Student: The target is a DUF397 domain-containing protein from Microbispora, and the site mixes basic side chains, hydrophobic ones and a glycine-rich loop. How can an antibody Fv suit all three at once?

The target sequence is: MAGRPTFSDATWRRACGGGNCVEVAFQDGRVGVRDGKQGDDSPVLAFTAEEWRAFLQEAKTGAFDPS

The starting Fv is: VH: EVQLVESGGGLVQPGGSLRLSCAASGFTISDYAIHWVRQAPGKGLEWVGLIYADDGDAIYDPKFQDRATISADNSKNTAYLQMNSLRAEDTAVYYCARDDFFYLDYWGQGTLVTVSS VL: DIQMTQSPSSLSASVGDRVTITCRASRDIFGILNWYQQKPGKAPKVLIYYADMLEEGVPSRFSGSGSGTDYTLTISSLQPEDFATYYCLQDVDSRATFGQGTKVEIK

The two are predicted to dock like this:
């Protein structure tokens, strides 16, 4: 029944120290993830807060480190 | 070992300016956001702002926006806080801290700024 | 911006007591709530990140819980070294904010 999250006028937080990073926004009970290089033109992946927290927990363990 | 070391504190007259340094070792600051947080004697922690060190973009608490400048020199692996128009209420210990994806995991030991006549 | 209301502002407790400190955010912070311990003359030290994740090296008597706007730090059995001030911090958007702090004194 709720529409897709749009993240209009959302504040996007960078996941690194620069502009060529993954960006994350929190709006309307959802977490959006996008390509910082494309900015507002990027597709947005949307997750629940619970899904996002599970991702953060695994990322912190090093499970997704490229090496 | 990850370390952050603040320096540049000291005694400053009202209306003066100060430039604080946050020297990082054990990591590359351009991979992170670096925060500045201060604490007046006997008071709580107060966020001043942050910098995304790779491109130099800084965000400030509105209280400081007109007189604080946060910058970074990536060749020295160091972030800076410039404060102008200092007043007695700016007396505080100033900390820098590394933001590791939504939490401040490492803090420096702080540098004391005292503003008095 | 997001206001953080922390309570109590101070408390006294005995060794072995269970201590509970709360933070309330003015809006949903999506579980991105971190707890810090600060001892006199020292820098803050992270205890709990993402509401309930225990930082490496932190004793298991510390735990965190909560979601949405309401979060809690619990010390299950207070020890003498837990005399400190505790702060919550939200770090959801580009403007982090701290709670006012809770001073814990050991009797």
């Amino acid at each position: 029944m709720a529409g897709r999250p749009t993240f209009s006028d959302a504040t996007w937080r960078r996941a690194c120290g620069g502009g060529n990073c993954v960006e994350v926004a929190f709006q309307d009970g959802r977490v959006g993830v996008r390509d910082g290089k494309q900015g507002d033109d990027s597709p947005v992946l949307a997750f629940t807060a619970e899904e996002w927290r599970a991702f953060l927990q695994e990322a912190k363990t090093g499970a997704f480190d490229p090496s | 070992e990850v370390q952050l070391v603040e320096s540049g504190g000291g005694l400053v007259q009202p209306g003066g300016s100060l430039r604080l340094s946050c020297a990082a070792s054990g990591f590359t600051i351009s991979d992170y956001a670096i925060h500045w947080v201060r604490q007046a004697p006997g008071k709580g922690l107060e966020w001043v702002g942050l910098i995304y060190a790779d491109d130099g973009d800084a965000i400030y608490d509105p209280k400081f926006q007109d007189r604080a400048t946060i910058s970074a020199d990536n060749s020295k692996n160091t972030a800076y806080l410039q404060m102008n128009s200092l007043r007695a209420e700016d007396t505080a210990v100033y900390y820098c801290a590394r933001d590791d994806f939504f939490y401040l995991d490492y803090w420096g030991q702080g540098t004391l700024v005292t503003v008095s006549s | 911006d997001i206001q953080m209301t922390q309570s109590p502002s101070s408390l006294s407790a005995s060794v072995g007591d269970r201590v509970t400190i709360t933070c309330r955010a003015s809006r949903d912070i999506f579980g991105i709530l971190n707890w810090y311990q600060q001892k006199p003359g020292k820098a803050p030290k992270v205890l709990i990140y993402y509401a309930d994740m225990l930082e490496e090296g932190v004793p298991s008597r510390f735990s965190g819980s909560g979601s949405g706007t309401d979060y809690t730090l619990t010390i299950s059995s207070l020890q003498p070294e837990d005399f400190a001030t505790y702060y919550c911090l939200q770090d959801v958007d580009s403007r982090a904010t701290f709670g006012q702090g809770t001073k814990v004194e050991i009797k």

Tutor: It has to complement the charges while covering the nonpolar surface. The structures and every verdict on binding here are computed, resting on a prediction model's assessment of the interface rather than on measurement. Numbering is sequential along each chain, and the starting design is the current lead.

Student: What happens with V to K at position 92 of VL? The valine rests against target F26.

Tutor: The calculation sees essentially no difference. Lysine also lies against F26, its hydrocarbon stem presumably standing in for valine. The current lead stays.

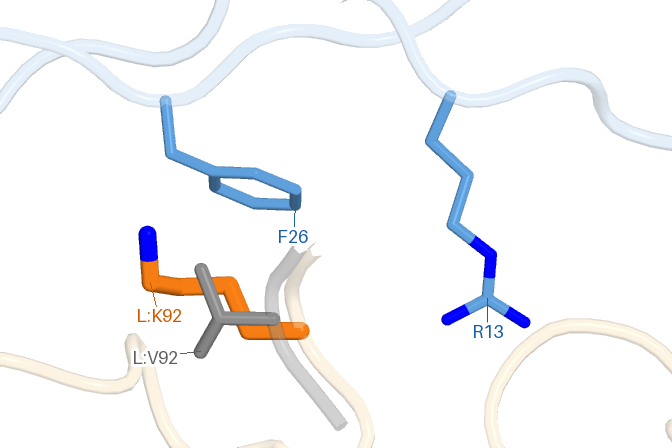
V to K at VL position 92 near target R13 and F26, with the old side chain gray, the new one orange and target residues blue. Each close-up shows one of several predicted models, with close polar atoms joined by dashes; the text counts only contacts that most of the models share.

Student: Take Y to W at position 32 and D to Y at position 54, both in VH. Y32 grazes target C16 and G17, while D54 contacts G17 and G18, with a backbone hydrogen bond to G17.

Tutor: Predicted stability is about the same, and neither is kept. W32 only brushes the glycine loop, and Y54 lies against target G18 and G19. The new packing may offset the backbone bonds lost at G17.

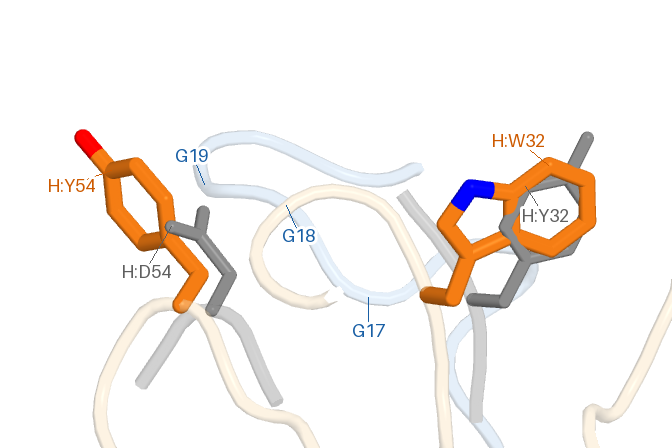
Y to W at VH position 32 and D to Y at VH position 54, beside target G17, G18 and G19.

Student: What about D to T at position 57 of VH with D to N at position 91 of VL? These aspartates form salt bridges with target R14 and R13, respectively.

Tutor: The calculation is indifferent, so the current lead stands. T57 hydrogen-bonds to R14 and N91 to R13. Neutral partners may suffice because other VH aspartates lie near both arginines.

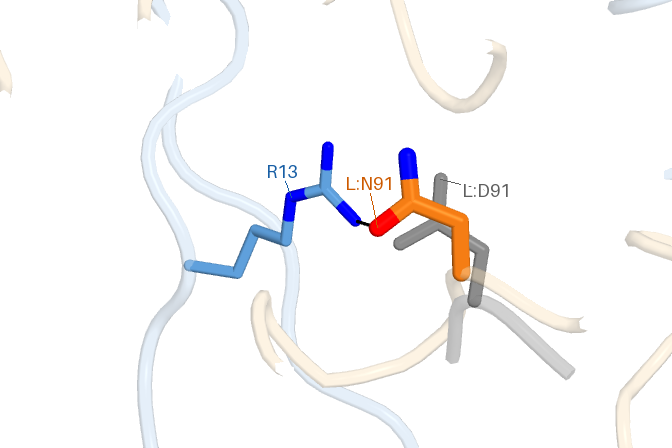
D to N at VL position 91, with target R13.

Student: Suppose VL gets Y to S at position 49 and V to K at position 92. Y49, in the framework, leans on target K60, and V92 on target F26.

Tutor: This variant is predicted to stabilize the complex and becomes the current lead. S49 hydrogen-bonds to K60, and K92 adds a backbone hydrogen bond with target R13. K60 trades its salt bridge with VH D100 for one with VL E55. Since K92 alone changed little, the smaller serine may help by making room around K60, though the replacements could depend on each other.

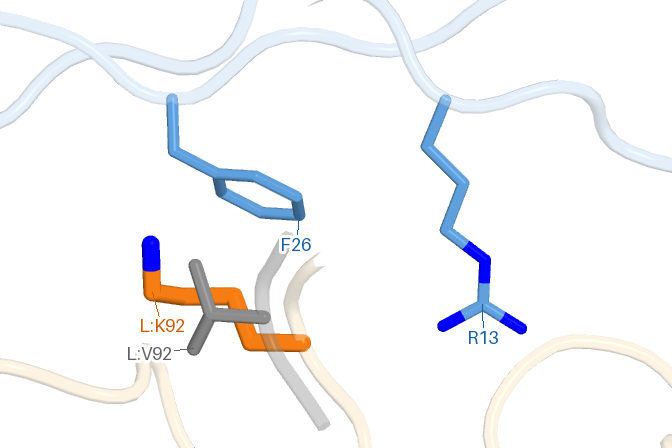
V to K at VL position 92, alongside target R13 and F26.

Student: How about D to E at position 52 and E to D at position 55 of VL? D52 pairs with target R53 and hydrogen-bonds to Q57, and E55 pairs with target K60.

Tutor: It is a draw in the calculation, and neither is retained. Both salt bridges and the hydrogen bond survive, probably because the long, flexible target side chains adapt to either acid.

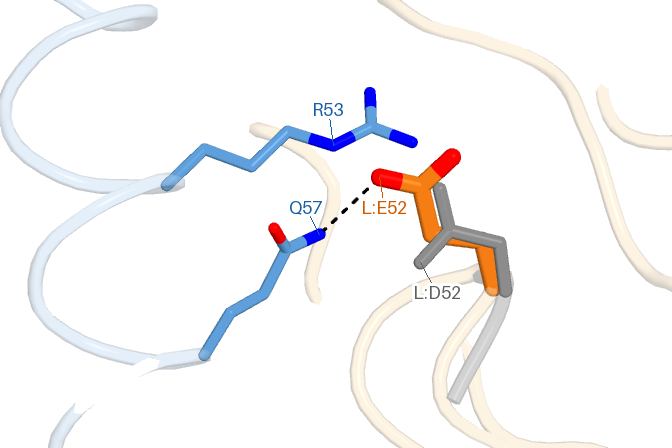
D to E at VL position 52, with target R53 and Q57.

Student: Consider Y to R at position 52 and D to S at position 54 of VH. Y52 lies against target R14 and G17, and D54 against G17 and G18.

Tutor: The pair is disfavored by the calculation and dropped. R52 puts positive charge beside R14, while S54 has no lasting target contact. Repulsion and a looser hold on the loop could both contribute.

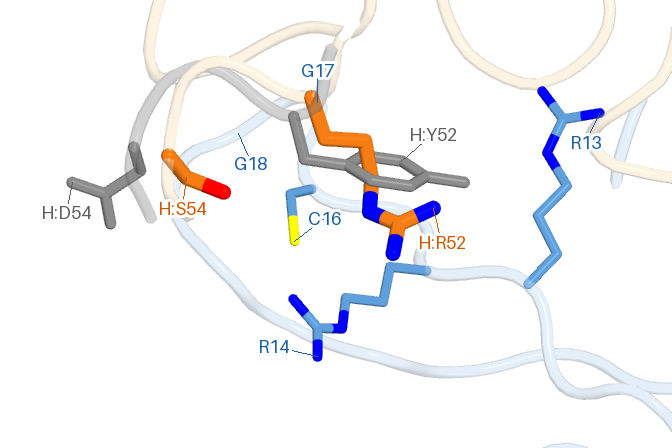
Y to R at VH position 52 and D to S at VH position 54, near target R13, R14 and C16 through G18.

Student: And D to F at position 54 with D to L at position 99, both in VH? D54 sits on the glycine loop, and D99 forms a salt bridge with target R13.

Tutor: Together they are predicted to destabilize the complex, so the current lead holds. F54 lies against target G18 and G19, but L99 hardly reaches R13. An aromatic at 54 was tolerated in an earlier pair, which casts suspicion on the lost salt bridge without proving the case.

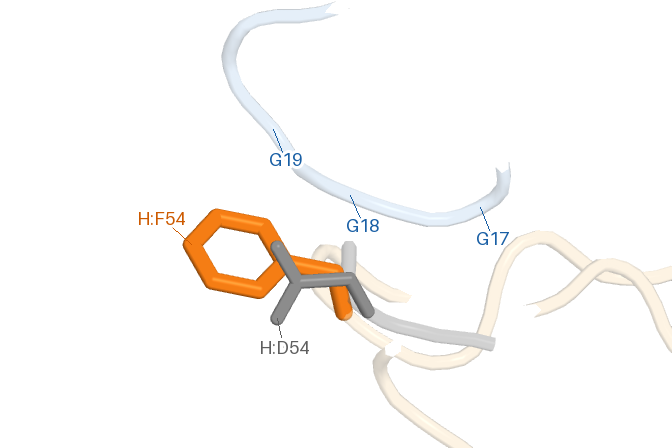
D to F at VH position 54, beside target G17, G18 and G19.

Student: What does F to L at position 30 of VL do? The ring touches target F26, G29, V31 and A49.

Tutor: The calculation disfavors it, and phenylalanine stays. Leucine reaches F26 and G29 but loses V31 and A49. It seems too small to cover this largely nonpolar patch.

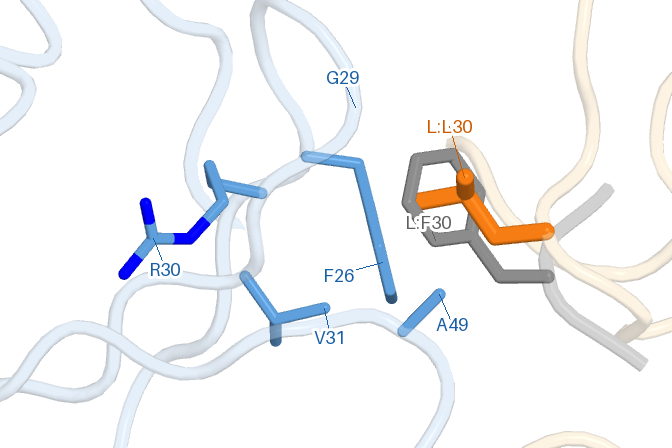
F to L at VL position 30, among target F26, G29, R30, V31 and A49.

Student: How does D to E at position 99 of VH fare? That aspartate pairs with target R13.

Tutor: Predicted stability hardly moves, and the current lead is unchanged. Glutamate makes the same salt bridge, so its extra length apparently offers little in this setting.

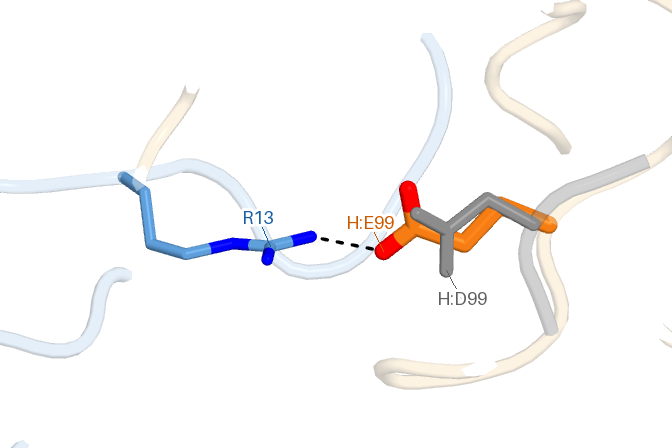
D to E at VH position 99, facing target R13.

Student: What of D to V at position 55 of VH? D55 pairs with target R14, touches G18 and hydrogen-bonds to the G19 backbone.

Tutor: It is neither favored nor disfavored by the calculation, and is not adopted. Valine touches G18 and makes a backbone hydrogen bond with target G17. Perhaps nearby VH D57 makes this charge dispensable.

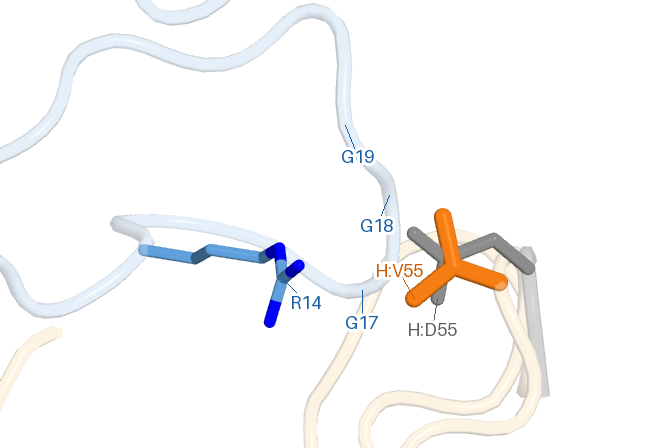
D to V at VH position 55, with target R14, G17, G18 and G19.

Student: Then there is G to Y at position 31 of VL, where glycine makes no regular contact with the target.

Tutor: The calculation favors this variant, which becomes the current lead. Tyrosine lies against A49, E50 and R53 of the target helix and hydrogen-bonds to E50. Its neighbors VL F30 and I32 also engage target W52. The ring probably fills unused space, outweighing some contacts lost at the glycine loop.

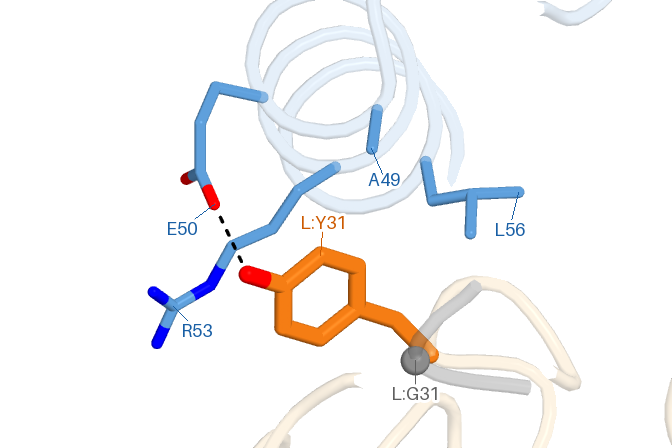
G to Y at VL position 31, near target A49, E50, R53 and L56.

Student: What if D to E at position 99 of VH accompanies D to M at position 91 of VL? Both aspartates form salt bridges with target R13.

Tutor: The combination is predicted to stabilize the complex, and both enter the current lead. E99 keeps its salt bridge, while M91 retains only a backbone hydrogen bond with R13. VH Y52 gains a hydrogen bond to the target R14 backbone, and VH D54 pairs with R14. One acid may be enough for R13. E99 alone was neutral in an earlier design, but M91 is never tested alone, so the credit belongs to the pair.

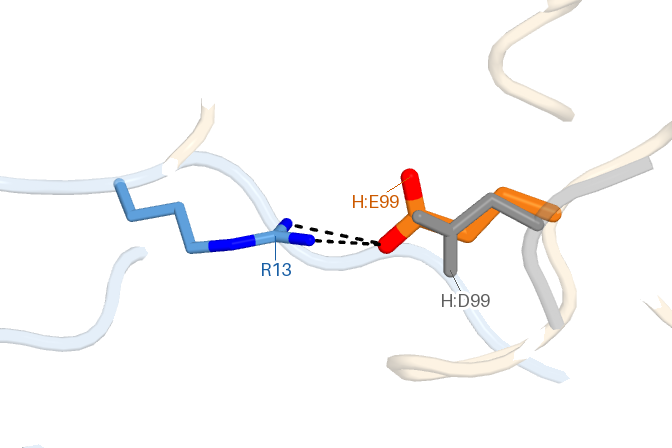
D to E at VH position 99, beside target R13.

Student: Take F to I at position 30 and D to Y at position 52 of VL. F30 touches target F26, G29 and V31, with a backbone bond to W52. D52 pairs with target R53 and hydrogen-bonds to Q57.

Tutor: This is strongly disfavored by the calculation and discarded. I30 keeps those contacts, but Y52 merely rests against R53, forfeiting both polar interactions. That loss is a plausible cause, although the earlier leucine result suggests that removing the ring at 30 may also cost something.

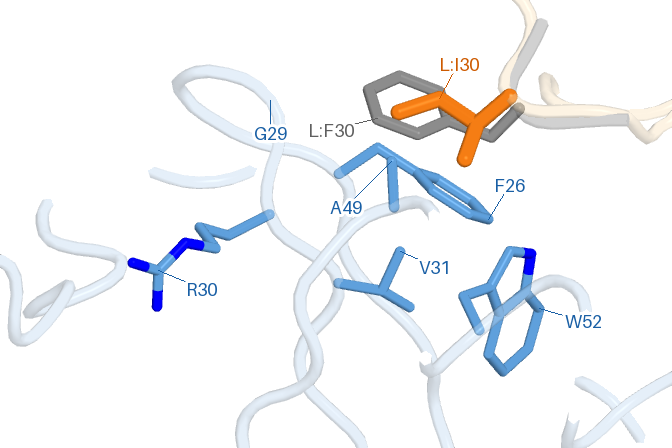
F to I at VL position 30, with target F26, G29, R30, V31, A49 and W52.

Student: How about D to G at position 54 of VH with Y to E at position 50 of VL? D54 now pairs with target R14, and Y50 lies against target L56 and K60.

Tutor: The prediction is a large destabilization, and neither is carried forward. G54 exchanges the salt bridge for a backbone bond with target G17. E50 touches L56 but forms no salt bridge with K60. Either loss could matter.

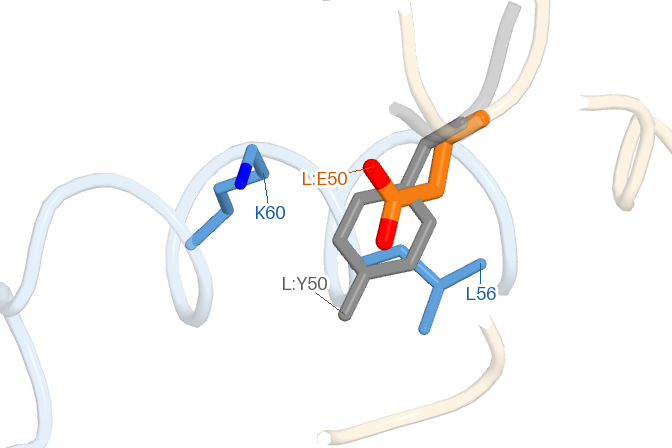
Y to E at VL position 50, near target L56 and K60.

Student: And F to L at position 101 of VH with Y to Q at position 31 of VL? F101 contacts target A15, C16, F55 and L56, with a backbone bond to C16. Y31 hydrogen-bonds to target E50 and rests on R53.

Tutor: The calculation disfavors this heavily, leaving the current lead in place. L101 keeps only L56, and Q31 hydrogen-bonds to R53 instead of E50. Removing both rings probably leaves too much surface uncovered.

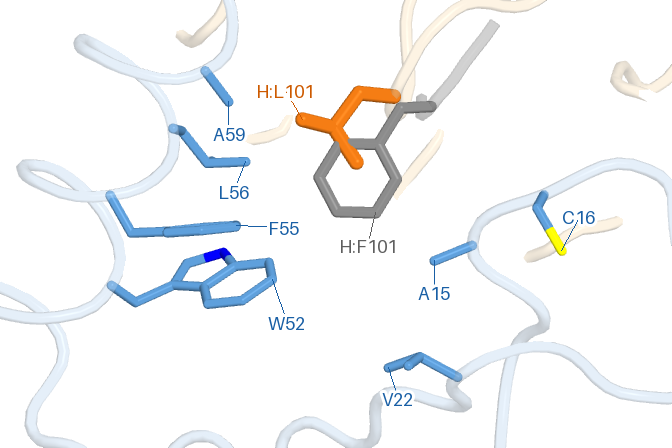
F to L at VH position 101, among target A15, C16, V22, W52, F55, L56 and A59.

Student: What does Y to E at position 50 of VL do alone, given the tyrosine's contacts with target L56 and K60?

Tutor: It is predicted to destabilize the complex and is not kept. Glutamate again touches only L56, likely a poor neighbor for a charge. The penalty is smaller than before, suggesting that glycine at VH position 54 added to it.

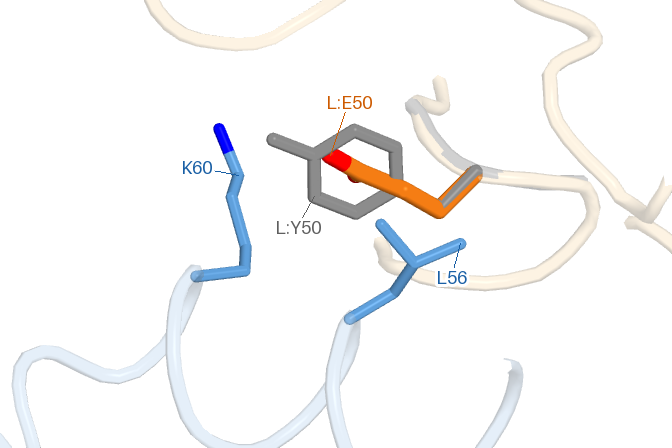
Y to E at VL position 50, with target L56 and K60.

Student: Consider E to D at position 99 of VH and E to Q at position 55 of VL. They form salt bridges with target R13 and K60, respectively.

Tutor: This variant is disfavored by the calculation, so both glutamates stay. D99 scarcely touches R13, and Q55 offers K60 only a hydrogen bond. Aspartate sufficed at 99 while VL D91 was present, so reach may matter more now, but the two lost salt bridges cannot be weighed separately.

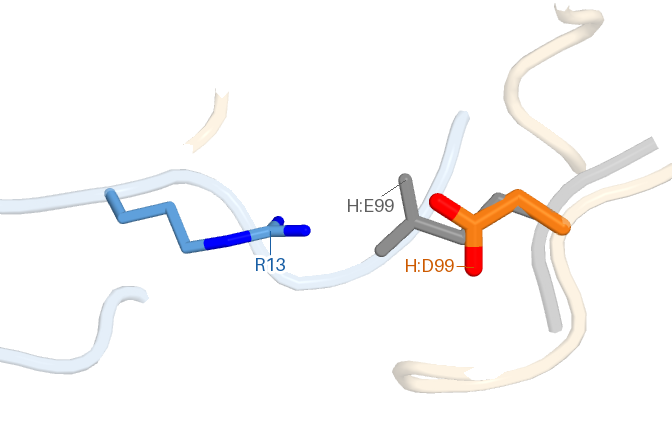
E to D at VH position 99, opposite target R13.

Student: What about D to S at position 100 and F to L at position 101 of VH? D100 hydrogen-bonds to the target G18 backbone, and F101 spans target A15, C16, F55 and L56.

Tutor: Destabilization is predicted, and the current lead remains. S100 has no persistent target contact, and L101 again keeps only L56. The repeated loss suggests leucine underfills this spot, though it is never tested alone.

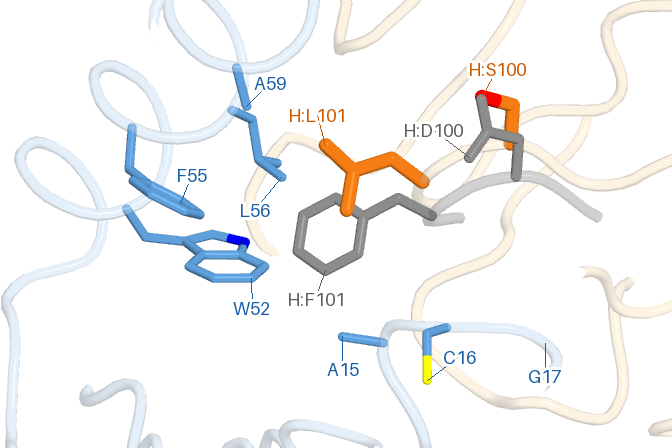
D to S at VH position 100 and F to L at VH position 101, near target A15, C16, G17, W52, F55, L56 and A59.

Student: Which design comes out best overall?

Tutor: The one carrying VH E99 and VL Y31, S49, M91 and K92. The calculation favors it strongly over the start, and its interface is predicted with confidence.

Its sequence is: VH: EVQLVESGGGLVQPGGSLRLSCAASGFTISDYAIHWVRQAPGKGLEWVGLIYADDGDAIYDPKFQDRATISADNSKNTAYLQMNSLRAEDTAVYYCAREDFFYLDYWGQGTLVTVSS VL: DIQMTQSPSSLSASVGDRVTITCRASRDIFYILNWYQQKPGKAPKVLISYADMLEEGVPSRFSGSGSGTDYTLTISSLQPEDFATYYCLQMKDSRATFGQGTKVEIK

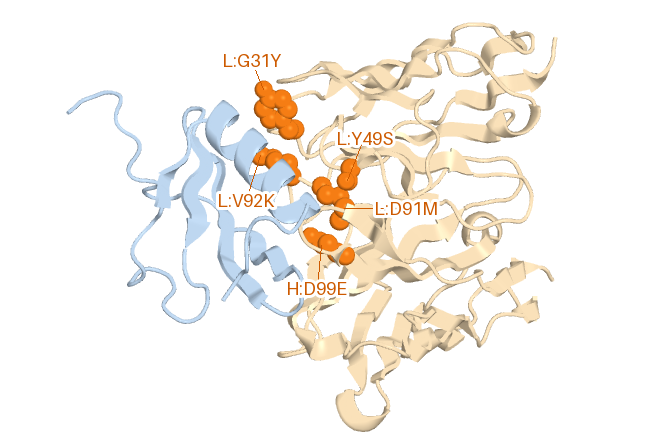
The final complex, with the target pale blue, the binder pale orange and side chains that differ from the start as orange spheres.

Student: So what does this target want from a binder?

Tutor: The predictions favor aromatic rings over its nonpolar surface: VH F101 between target A15 and L56, VL F30 by target F26 and V31, and VL Y50 on target L56. VH F102, never varied, covers target V24 and W52. VL Y31 adds packing and a hydrogen bond along the helix.

Around these, they favor well-placed acids: VH E99 for target R13, VH D54 for R14, VL D52 for R53 and VL E55 for K60, with a small polar residue at VL position 49. Much of that evidence comes from paired replacements. Not every acid is needed, since VH positions 55 and 57 and VL position 91 accept neutral residues.

The predictions argue against shrinking the key rings, putting a charge against target L56, crowding target R14 with another arginine, or leaving a basic target residue without an acidic partner.